The target is a dienelactone hydrolase family protein from Bacillales.

Target sequence: MLQILKNSSHLIIVIHEIYGINQHMENFCNLLSKQDFDVICPNLLEGEQPFNYSEEEIAYLHFMKNVGFSEAVRKIKNLLLDVKNEYEKNIFDWI

Starting binder sequence: MSEIEKIADEFAKEFSEELKKEGVNVKLERKGDSIFIEIFLSLKDEGFEEITDNILDAAGKVAEKLFEKFEKKYGKKFIRKLFLKIHIIILEI

The two are predicted to dock like this:
Amino acid sequence: MLQILKNSSHLIIVIHEIYGINQHMENFCNLLSKQDFDVICPNLLEGEQPFNYSEEEIAYLHFMKNVGFSEAVRKIKNLLLDVKNEYEKNIFDWI
Amino acid sequence: MSEIEKIADEFAKEFSEELKKEGVNVKLERKGDSIFIEIFLSLKDEGFEEITDNILDAAGKVAEKLFEKFEKKYGKKFIRKLFLKIHIIILEI
């Protein structure tokens, strides 16, 4: 999971392409963080290694066969619940 | 407008239409061969968990349906070039 936490009042959750958290996604998340956002990009792939853009078919088949839309949605839901709980606690602690 | 851009427009339109059938409205923009879907959420909204669950379930269901449809219609090589970029923006109020 890629996280750039700056104690911002706004959070962007970025959903990566079928290729995973590659250099393009890292660069994009860094650009967003420079605009005063906290940024989280969850890893929706089965492994930590992203695919190369030249590996289009392998990345697509891995997503469709090994990941699936239901599991990706479940991961995002769990992340949003964790963010909600953490955000509420931290706001009260900082006042 | 290139063939991939025309197909991306078709995908974005159908994605939006199918989401509306599920009761979900989101901001969709096509730029080149990429489709940007932006979902704005507020952590302070009553029913945040139910709202996000409904949106994400609908989005996942529609995405799966359309990828299968477009793969059948245009082939696997084309569908691999479509990018779906979702920003989930949580605004503090």

All structures and binding effects here are model predictions rather than measurements, and experiments might show something different.

## Mutant 1: p.Glu92Tyr

The mutation p.Glu92Tyr is computed to be unfavorable against the starting design, which is the first incumbent, or best design so far. Glu92, in the binder's terminal loop, lies against target Tyr87. Tyrosine instead reaches target Leu11, Leu80 and Val83 and forms a backbone hydrogen bond with Leu11. Binder Ile79 loses target Tyr60, but the attractive new contacts leave the result largely unexplained.

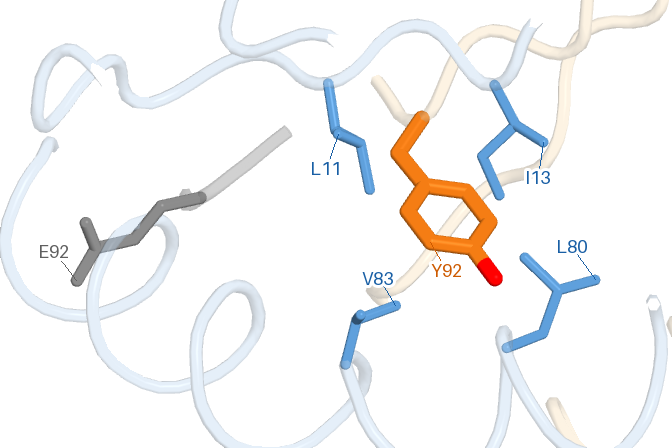
Binder p.Glu92Tyr with target Leu11, Ile13, Leu80 and Val83, the old binder laid onto the new pose (old side chain gray, new one orange, target residues blue). These views use one predicted model apiece and draw its polar contacts as dashes; the text follows the consensus of the predictions, so the two can differ.

## Mutant 2: p.Leu56Tyr

With p.Leu56Tyr, the result is a predicted loss. Leu56, in the binder's second helix, rests against Ile76 and Lys77 of a target helix. Tyrosine keeps both and adds target Leu80, while binder Asp53 trades packing for a salt bridge with Lys77. The site may suit a compact aliphatic group better than a bulky ring with a polar tip.

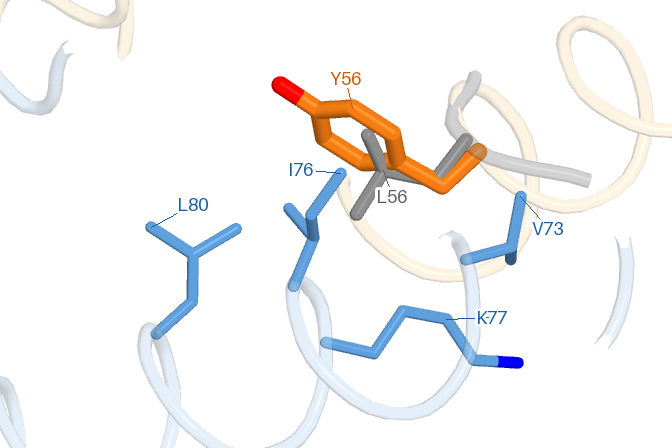
Binder p.Leu56Tyr with target Val73, Ile76, Lys77 and Leu80.

## Mutant 3: p.Leu56Arg

The substitution p.Leu56Arg is computed to be strongly unfavorable. The model can no longer place the binder reliably, so no new contacts can be read. A positive charge among hydrophobic residues and beside target Lys77 is plausibly costly. Both replacements suggest a preference for a modest, nonpolar side chain.

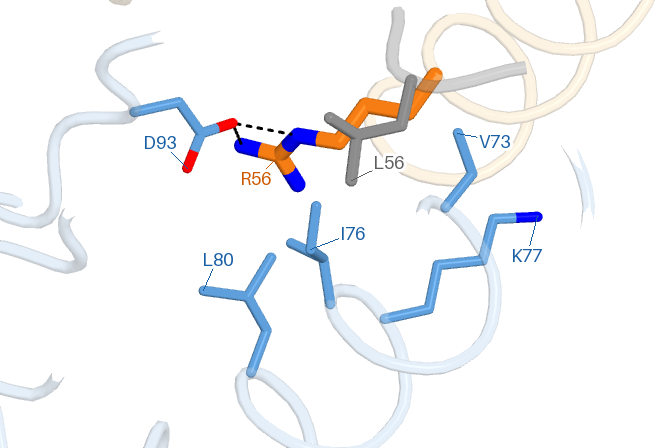
Binder p.Leu56Arg with target Val73, Ile76, Lys77, Leu80 and Asp93.

## Mutant 4: p.His87Leu

For p.His87Leu, the outcome is a predicted gain. His87, in the binder's third strand, touches only target Phe28. Leucine keeps that contact and adds Ile12 and Val14 on the target's strand, and binder Phe67 picks up target Tyr60 and Phe63. A nonpolar side chain probably fits the greasy patch around Phe28 better than a polar imidazole. This mutant becomes the incumbent.

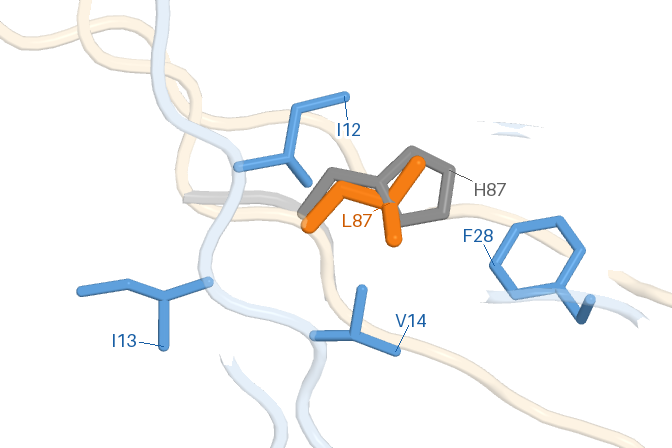
Binder p.His87Leu with target Ile12, Ile13, Val14 and Phe28.

## Mutant 5: p.Glu71Gln and p.Leu84Met

Together, p.Glu71Gln and p.Leu84Met are computed to be about neutral. In the binder's second helix, Glu71 hydrogen-bonds to target Tyr60, whereas glutamine only leans against it. Binder position 84, in the third strand, grazes the target before and after. Binder Leu87 gains a backbone hydrogen bond with target Ile15, which might offset the missing bond. The incumbent stays.

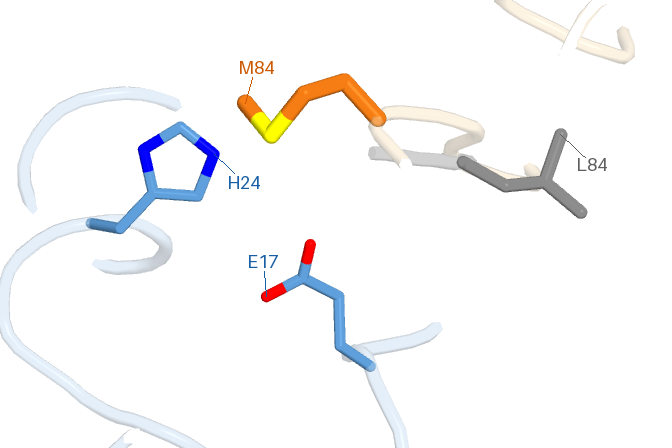
Binder p.Leu84Met with target Glu17 and His24, the old binder laid onto the new pose.

## Mutant 6: p.Arg80Lys and p.Ile86Met

Combining p.Arg80Lys with p.Ile86Met leaves predicted binding essentially unchanged. Lys80, in the binder's third helix, stays positive and, like arginine, only brushes target Glu56. In the third strand, Ile86 contacts target Ile15 and hydrogen-bonds to its backbone. Methionine turns to target Phe28 instead, and binder Leu87 takes over the Ile15 contacts, so the strand pairing seems to rearrange and survive. Neither mutation is kept.

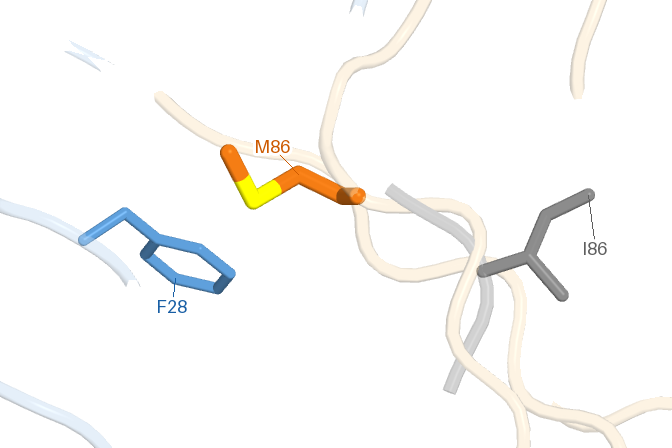
Binder p.Ile86Met with target Phe28, the old binder laid onto the new pose.

## Mutant 7: p.Leu84Phe and p.Ile86Phe

The pair p.Leu84Phe and p.Ile86Phe gives no appreciable predicted gain or loss. Binder position 84 goes from faint contact to nothing lasting. Phe86 leaves target Ile15 for His24, Met25 and Phe28 on a target helix, and binder Leu87 again inherits the backbone bond. Binder Lys85 loses target His24, so the ring may simply exchange one set of contacts for another. The incumbent stands.

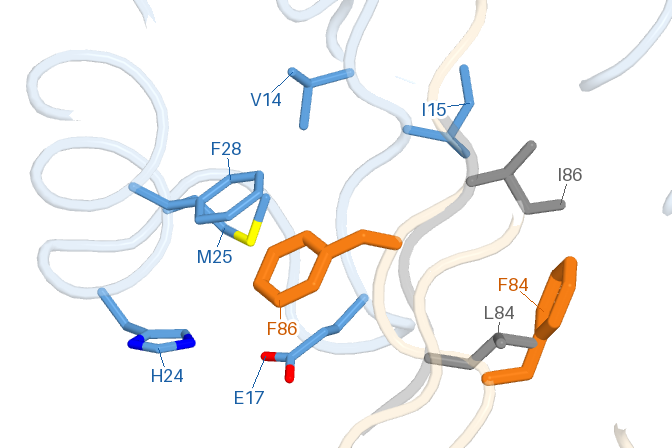
Binder p.Ile86Phe and p.Leu84Phe with target Val14, Ile15, Glu17, His24, Met25 and Phe28.

## Mutant 8: p.Val62Ile and p.Glu64Lys

Together, p.Val62Ile and p.Glu64Lys are computed to be favorable. Both sit in the binder's second helix. Position 62 makes no lasting target contact with either residue, and Lys64 lies against target Phe69 as glutamate did. These contacts do not explain the result. Better internal packing or charge balance is conceivable, but neither mutation can be credited alone. Both pass into the new incumbent.

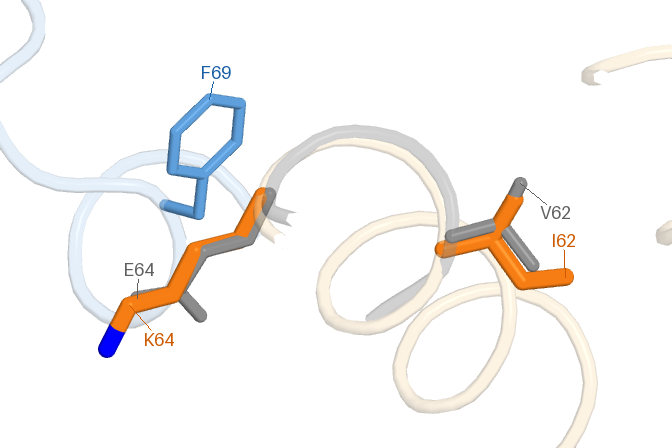
Binder p.Glu64Lys and p.Val62Ile with target Phe69.

## Mutant 9: p.Ala63Ser and p.Ile89Leu

A predicted loss follows from p.Ala63Ser with p.Ile89Leu. Ser63, in the binder's second helix, keeps alanine's contact with target Phe69 but brings a hydroxyl to a nonpolar ring. Binder position 89, in the third strand, moves from target Ile12 to Ile13 and forms a backbone hydrogen bond there. Binder Lys76 also loses target Tyr60 and Leu61. Either the added polarity or the strand shift could be responsible.

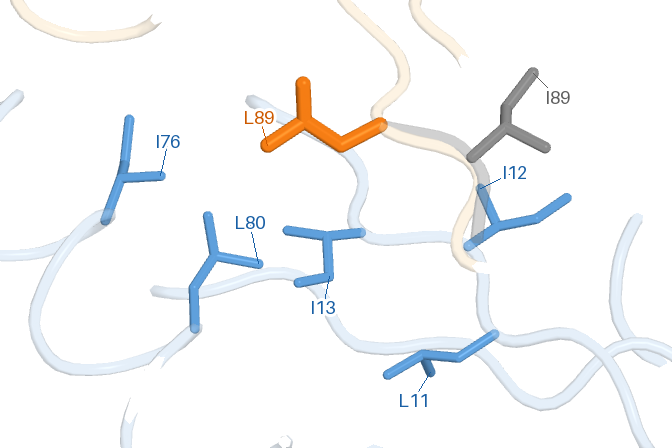
Binder p.Ile89Leu with target Leu11, Ile12, Ile13, Ile76 and Leu80.

## Mutant 10: p.Ile89Lys

On its own, p.Ile89Lys is computed to be roughly neutral. Lysine keeps isoleucine's contact with target Ile12, though binder Glu92 loses a backbone hydrogen bond to target His10. Lysine's hydrocarbon stem probably supplies the packing while its charge stays in solvent. The incumbent keeps Ile89.

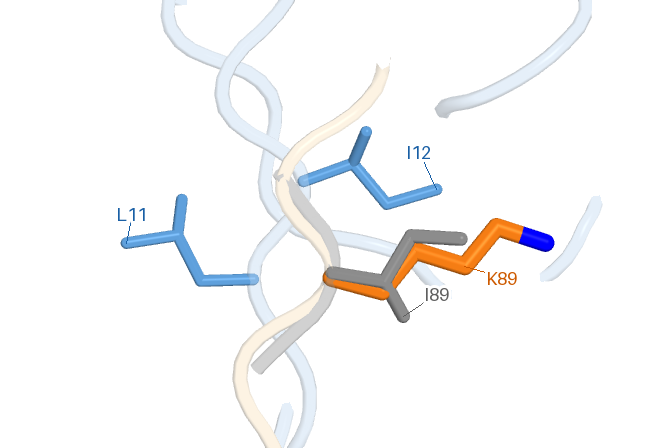
Binder p.Ile89Lys with target Leu11 and Ile12.

## Mutant 11: p.Ile86Leu

The mutation p.Ile86Leu brings a large predicted loss. Leucine gives up the backbone hydrogen bond to target Ile15 and only grazes that residue, while binder Phe67 loses target Tyr60 and Met64. Isoleucine's branching near the backbone suits strands, yet methionine and phenylalanine lack it and are tolerated in the earlier double mutants. There, however, binder Leu87 takes over the bond. Losing the Ile15 pairing without replacement may be what matters.

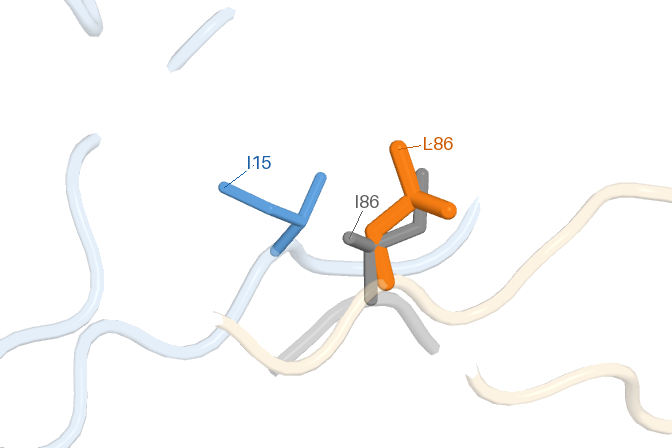
Binder p.Ile86Leu with target Ile15.

## Mutant 12: p.Glu71Gln

Taken alone, p.Glu71Gln is computed to be strongly unfavorable. Glutamine still touches target Tyr60 but loses the hydrogen bond, and binder Phe67 and Lys76 also leave that ring. A carboxylate is generally the stronger acceptor for a tyrosine hydroxyl. However, this mutation is tolerated alongside p.Leu84Met in an earlier incumbent, and mutant 6 loses the same bond without penalty, so its value seems to depend on context.

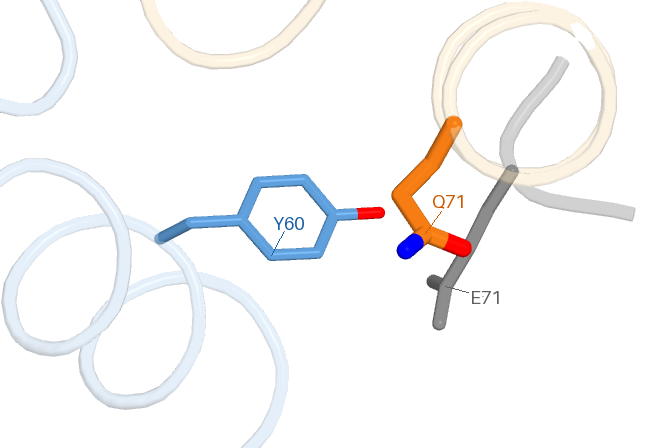
Binder p.Glu71Gln with target Tyr60.

## Mutant 13: p.Phe83Arg

Predicted binding holds about level with p.Phe83Arg. Phe83, in the loop before the binder's third strand, lies against target Glu17 and Tyr53. Arginine keeps both, adding a salt bridge with Glu17 and hydrogen bonds to target His24 and Tyr53. Binder Arg80 meanwhile loses its salt bridge with target Glu56. That loss, and the cost of stripping water from charged groups, may cancel the new bonds. Phe83 stays.

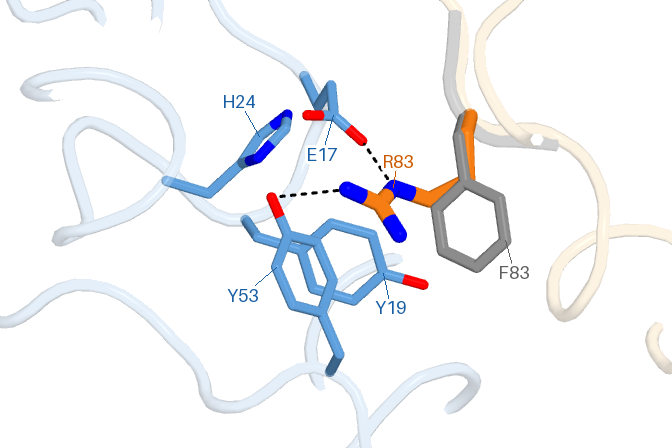
Binder p.Phe83Arg with target Glu17, Tyr19, His24 and Tyr53.

## Mutant 14: p.Lys85Gly and p.Ile93Pro

Introducing p.Lys85Gly with p.Ile93Pro produces a large predicted loss. Lys85, in the binder's third strand, forms a salt bridge with target Glu17, hydrogen-bonds to His24 and touches Met25 and Phe28. Glycine merely skims target Ile15. At the binder's tip, Ile93 forms a backbone hydrogen bond with target Ser9 and contacts His10, Leu11 and Tyr87, of which proline keeps only Tyr87. Both replacements are poor strand formers and shed contacts, so their shares cannot be separated.

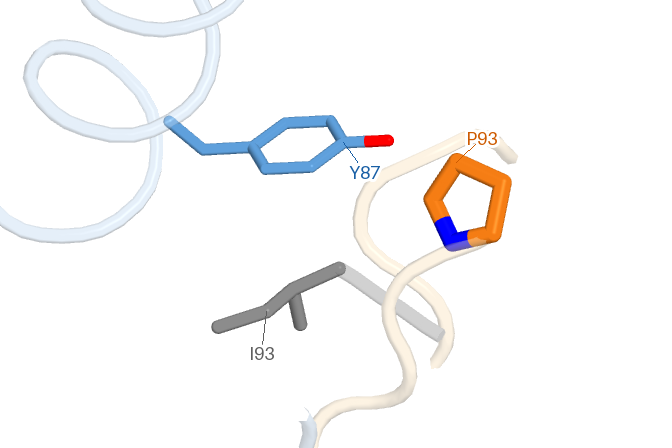
Binder p.Ile93Pro with target Tyr87, the old binder laid onto the new pose.

## Mutant 15: p.Ile79Met

The change p.Ile79Met is computed to be unfavorable. Ile79, in the binder's third helix, touches target Glu56 and Tyr60, but methionine holds only Tyr60. Nearby, binder Lys76 loses target Glu57, Tyr60 and Leu61. The stiffer, branched isoleucine may seat this helix better than a flexible chain.

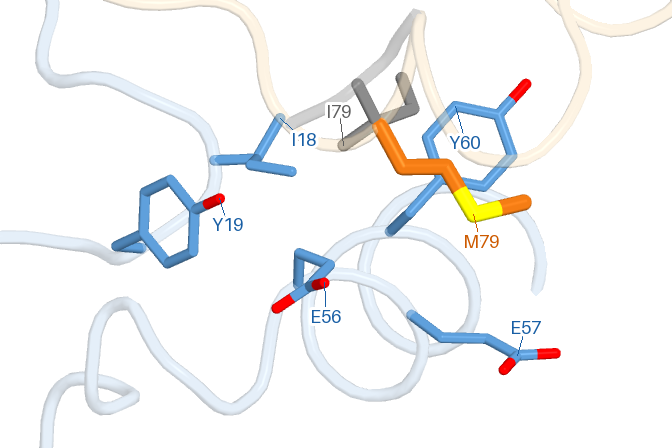
Binder p.Ile79Met with target Ile18, Tyr19, Glu56, Glu57 and Tyr60.

## Mutant 16: p.Leu43Ala and p.Lys76Gln

Pairing p.Leu43Ala with p.Lys76Gln yields a predicted loss. Leu43, in a binder loop, covers target Lys84 and Tyr87, whereas alanine hardly reaches Lys84. Lys76, in the binder's third helix, spans target Glu57, Tyr60 and Leu61, and glutamine retains only Tyr60. Both shorter side chains cover less surface, and glutamine also removes a positive charge near an acidic residue. Either mutation could account for the result.

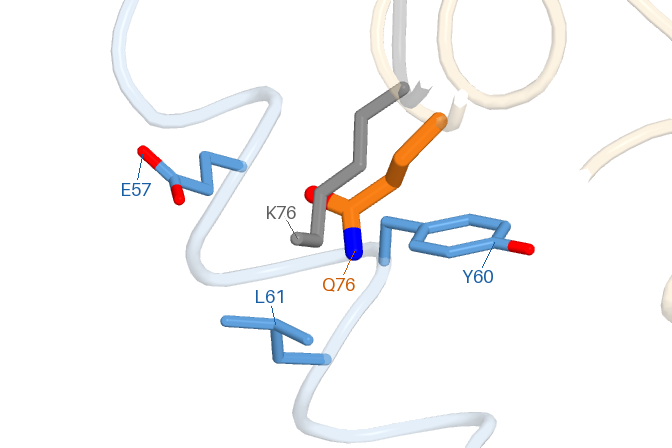
Binder p.Lys76Gln with target Glu57, Tyr60 and Leu61.

## Mutant 17: p.Arg80Met

The mutation p.Arg80Met is computed to be unfavorable. In the incumbent, binder Arg80 lies along target Glu56 and forms a salt bridge with it. Methionine preserves the packing but cannot pair with the charge. Since lysine is tolerated in an earlier double mutant, positive charge is probably what this position contributes.

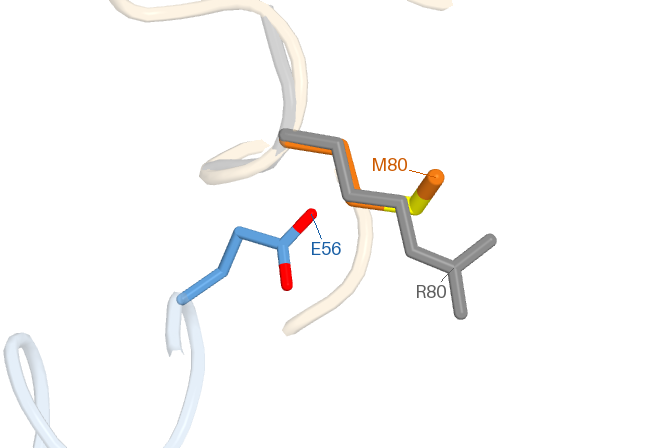
Binder p.Arg80Met with target Glu56.

## Mutant 18: p.Leu84Ile

For p.Leu84Ile, the result is a predicted loss. Binder Leu84 only brushes target His16 and Glu17, and isoleucine only Glu17. Farther away, binder Lys76 gains a salt bridge with target Glu57 but leaves Tyr60 and Leu61. The faint contacts at position 84 explain little, so the effect may be indirect.

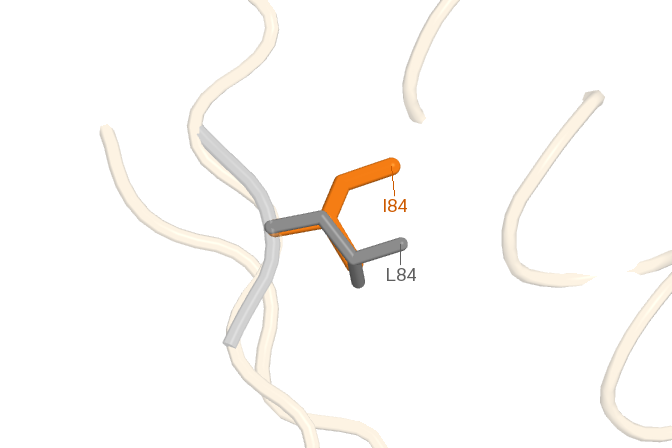
Close-up of binder p.Leu84Ile, with no target residue near enough to be drawn.

## What the target wants

The best design is mutant 8, carrying p.Val62Ile, p.Glu64Lys and p.His87Leu. It represents a large predicted gain over the start, and its interface is modelled with confidence.

Final binder sequence: MSEIEKIADEFAKEFSEELKKEGVNVKLERKGDSIFIEIFLSLKDEGFEEITDNILDAAGKIAKKLFEKFEKKYGKKFIRKLFLKILIIILEI

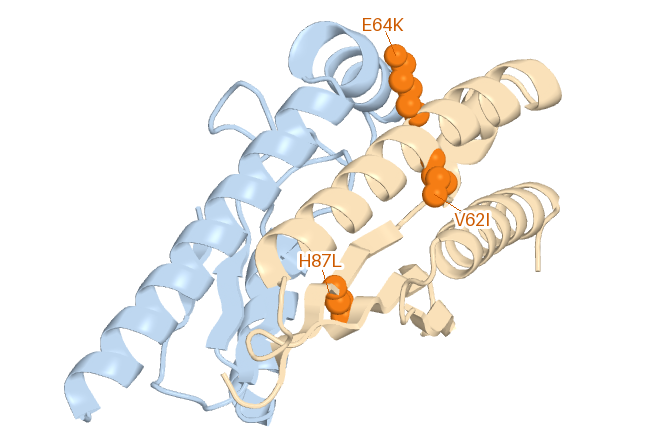
The whole final complex, with the target pale blue, the binder pale orange and the side chains that differ from the start as orange spheres.

The predictions favor a binder strand that pairs with the target's backbone, with binder Ile86, Ile88 and Ile90 bonding to target Ile15, Ile13 and Leu11. Binder position 87 does better with leucine than histidine against target Ile12, Val14 and Phe28. Lys85 and Ile93 hold the two ends of this stretch, and replacing them together with glycine and proline is strongly disfavored.

Along the target's helices, the predictions favor compact, nonpolar binder Leu56 beside target Ile76 and Leu80. Around target Tyr60, they favor binder Glu71 as a hydrogen-bond acceptor and branched Ile79, with Phe67 and Lys76 adding packing. Binder position 80 prefers a positive charge facing target Glu56. Binder Ile62 and Lys64 are supported only as a pair, while positions 83 and 89 tolerate long, basic side chains.

The computed results argue against bulk or positive charge at binder position 56, tyrosine at 92, and losing the backbone pairing with target Ile15. Even swaps between leucine and isoleucine can be costly at binder positions 84 and 86, and added contacts alone do not ensure a predicted gain.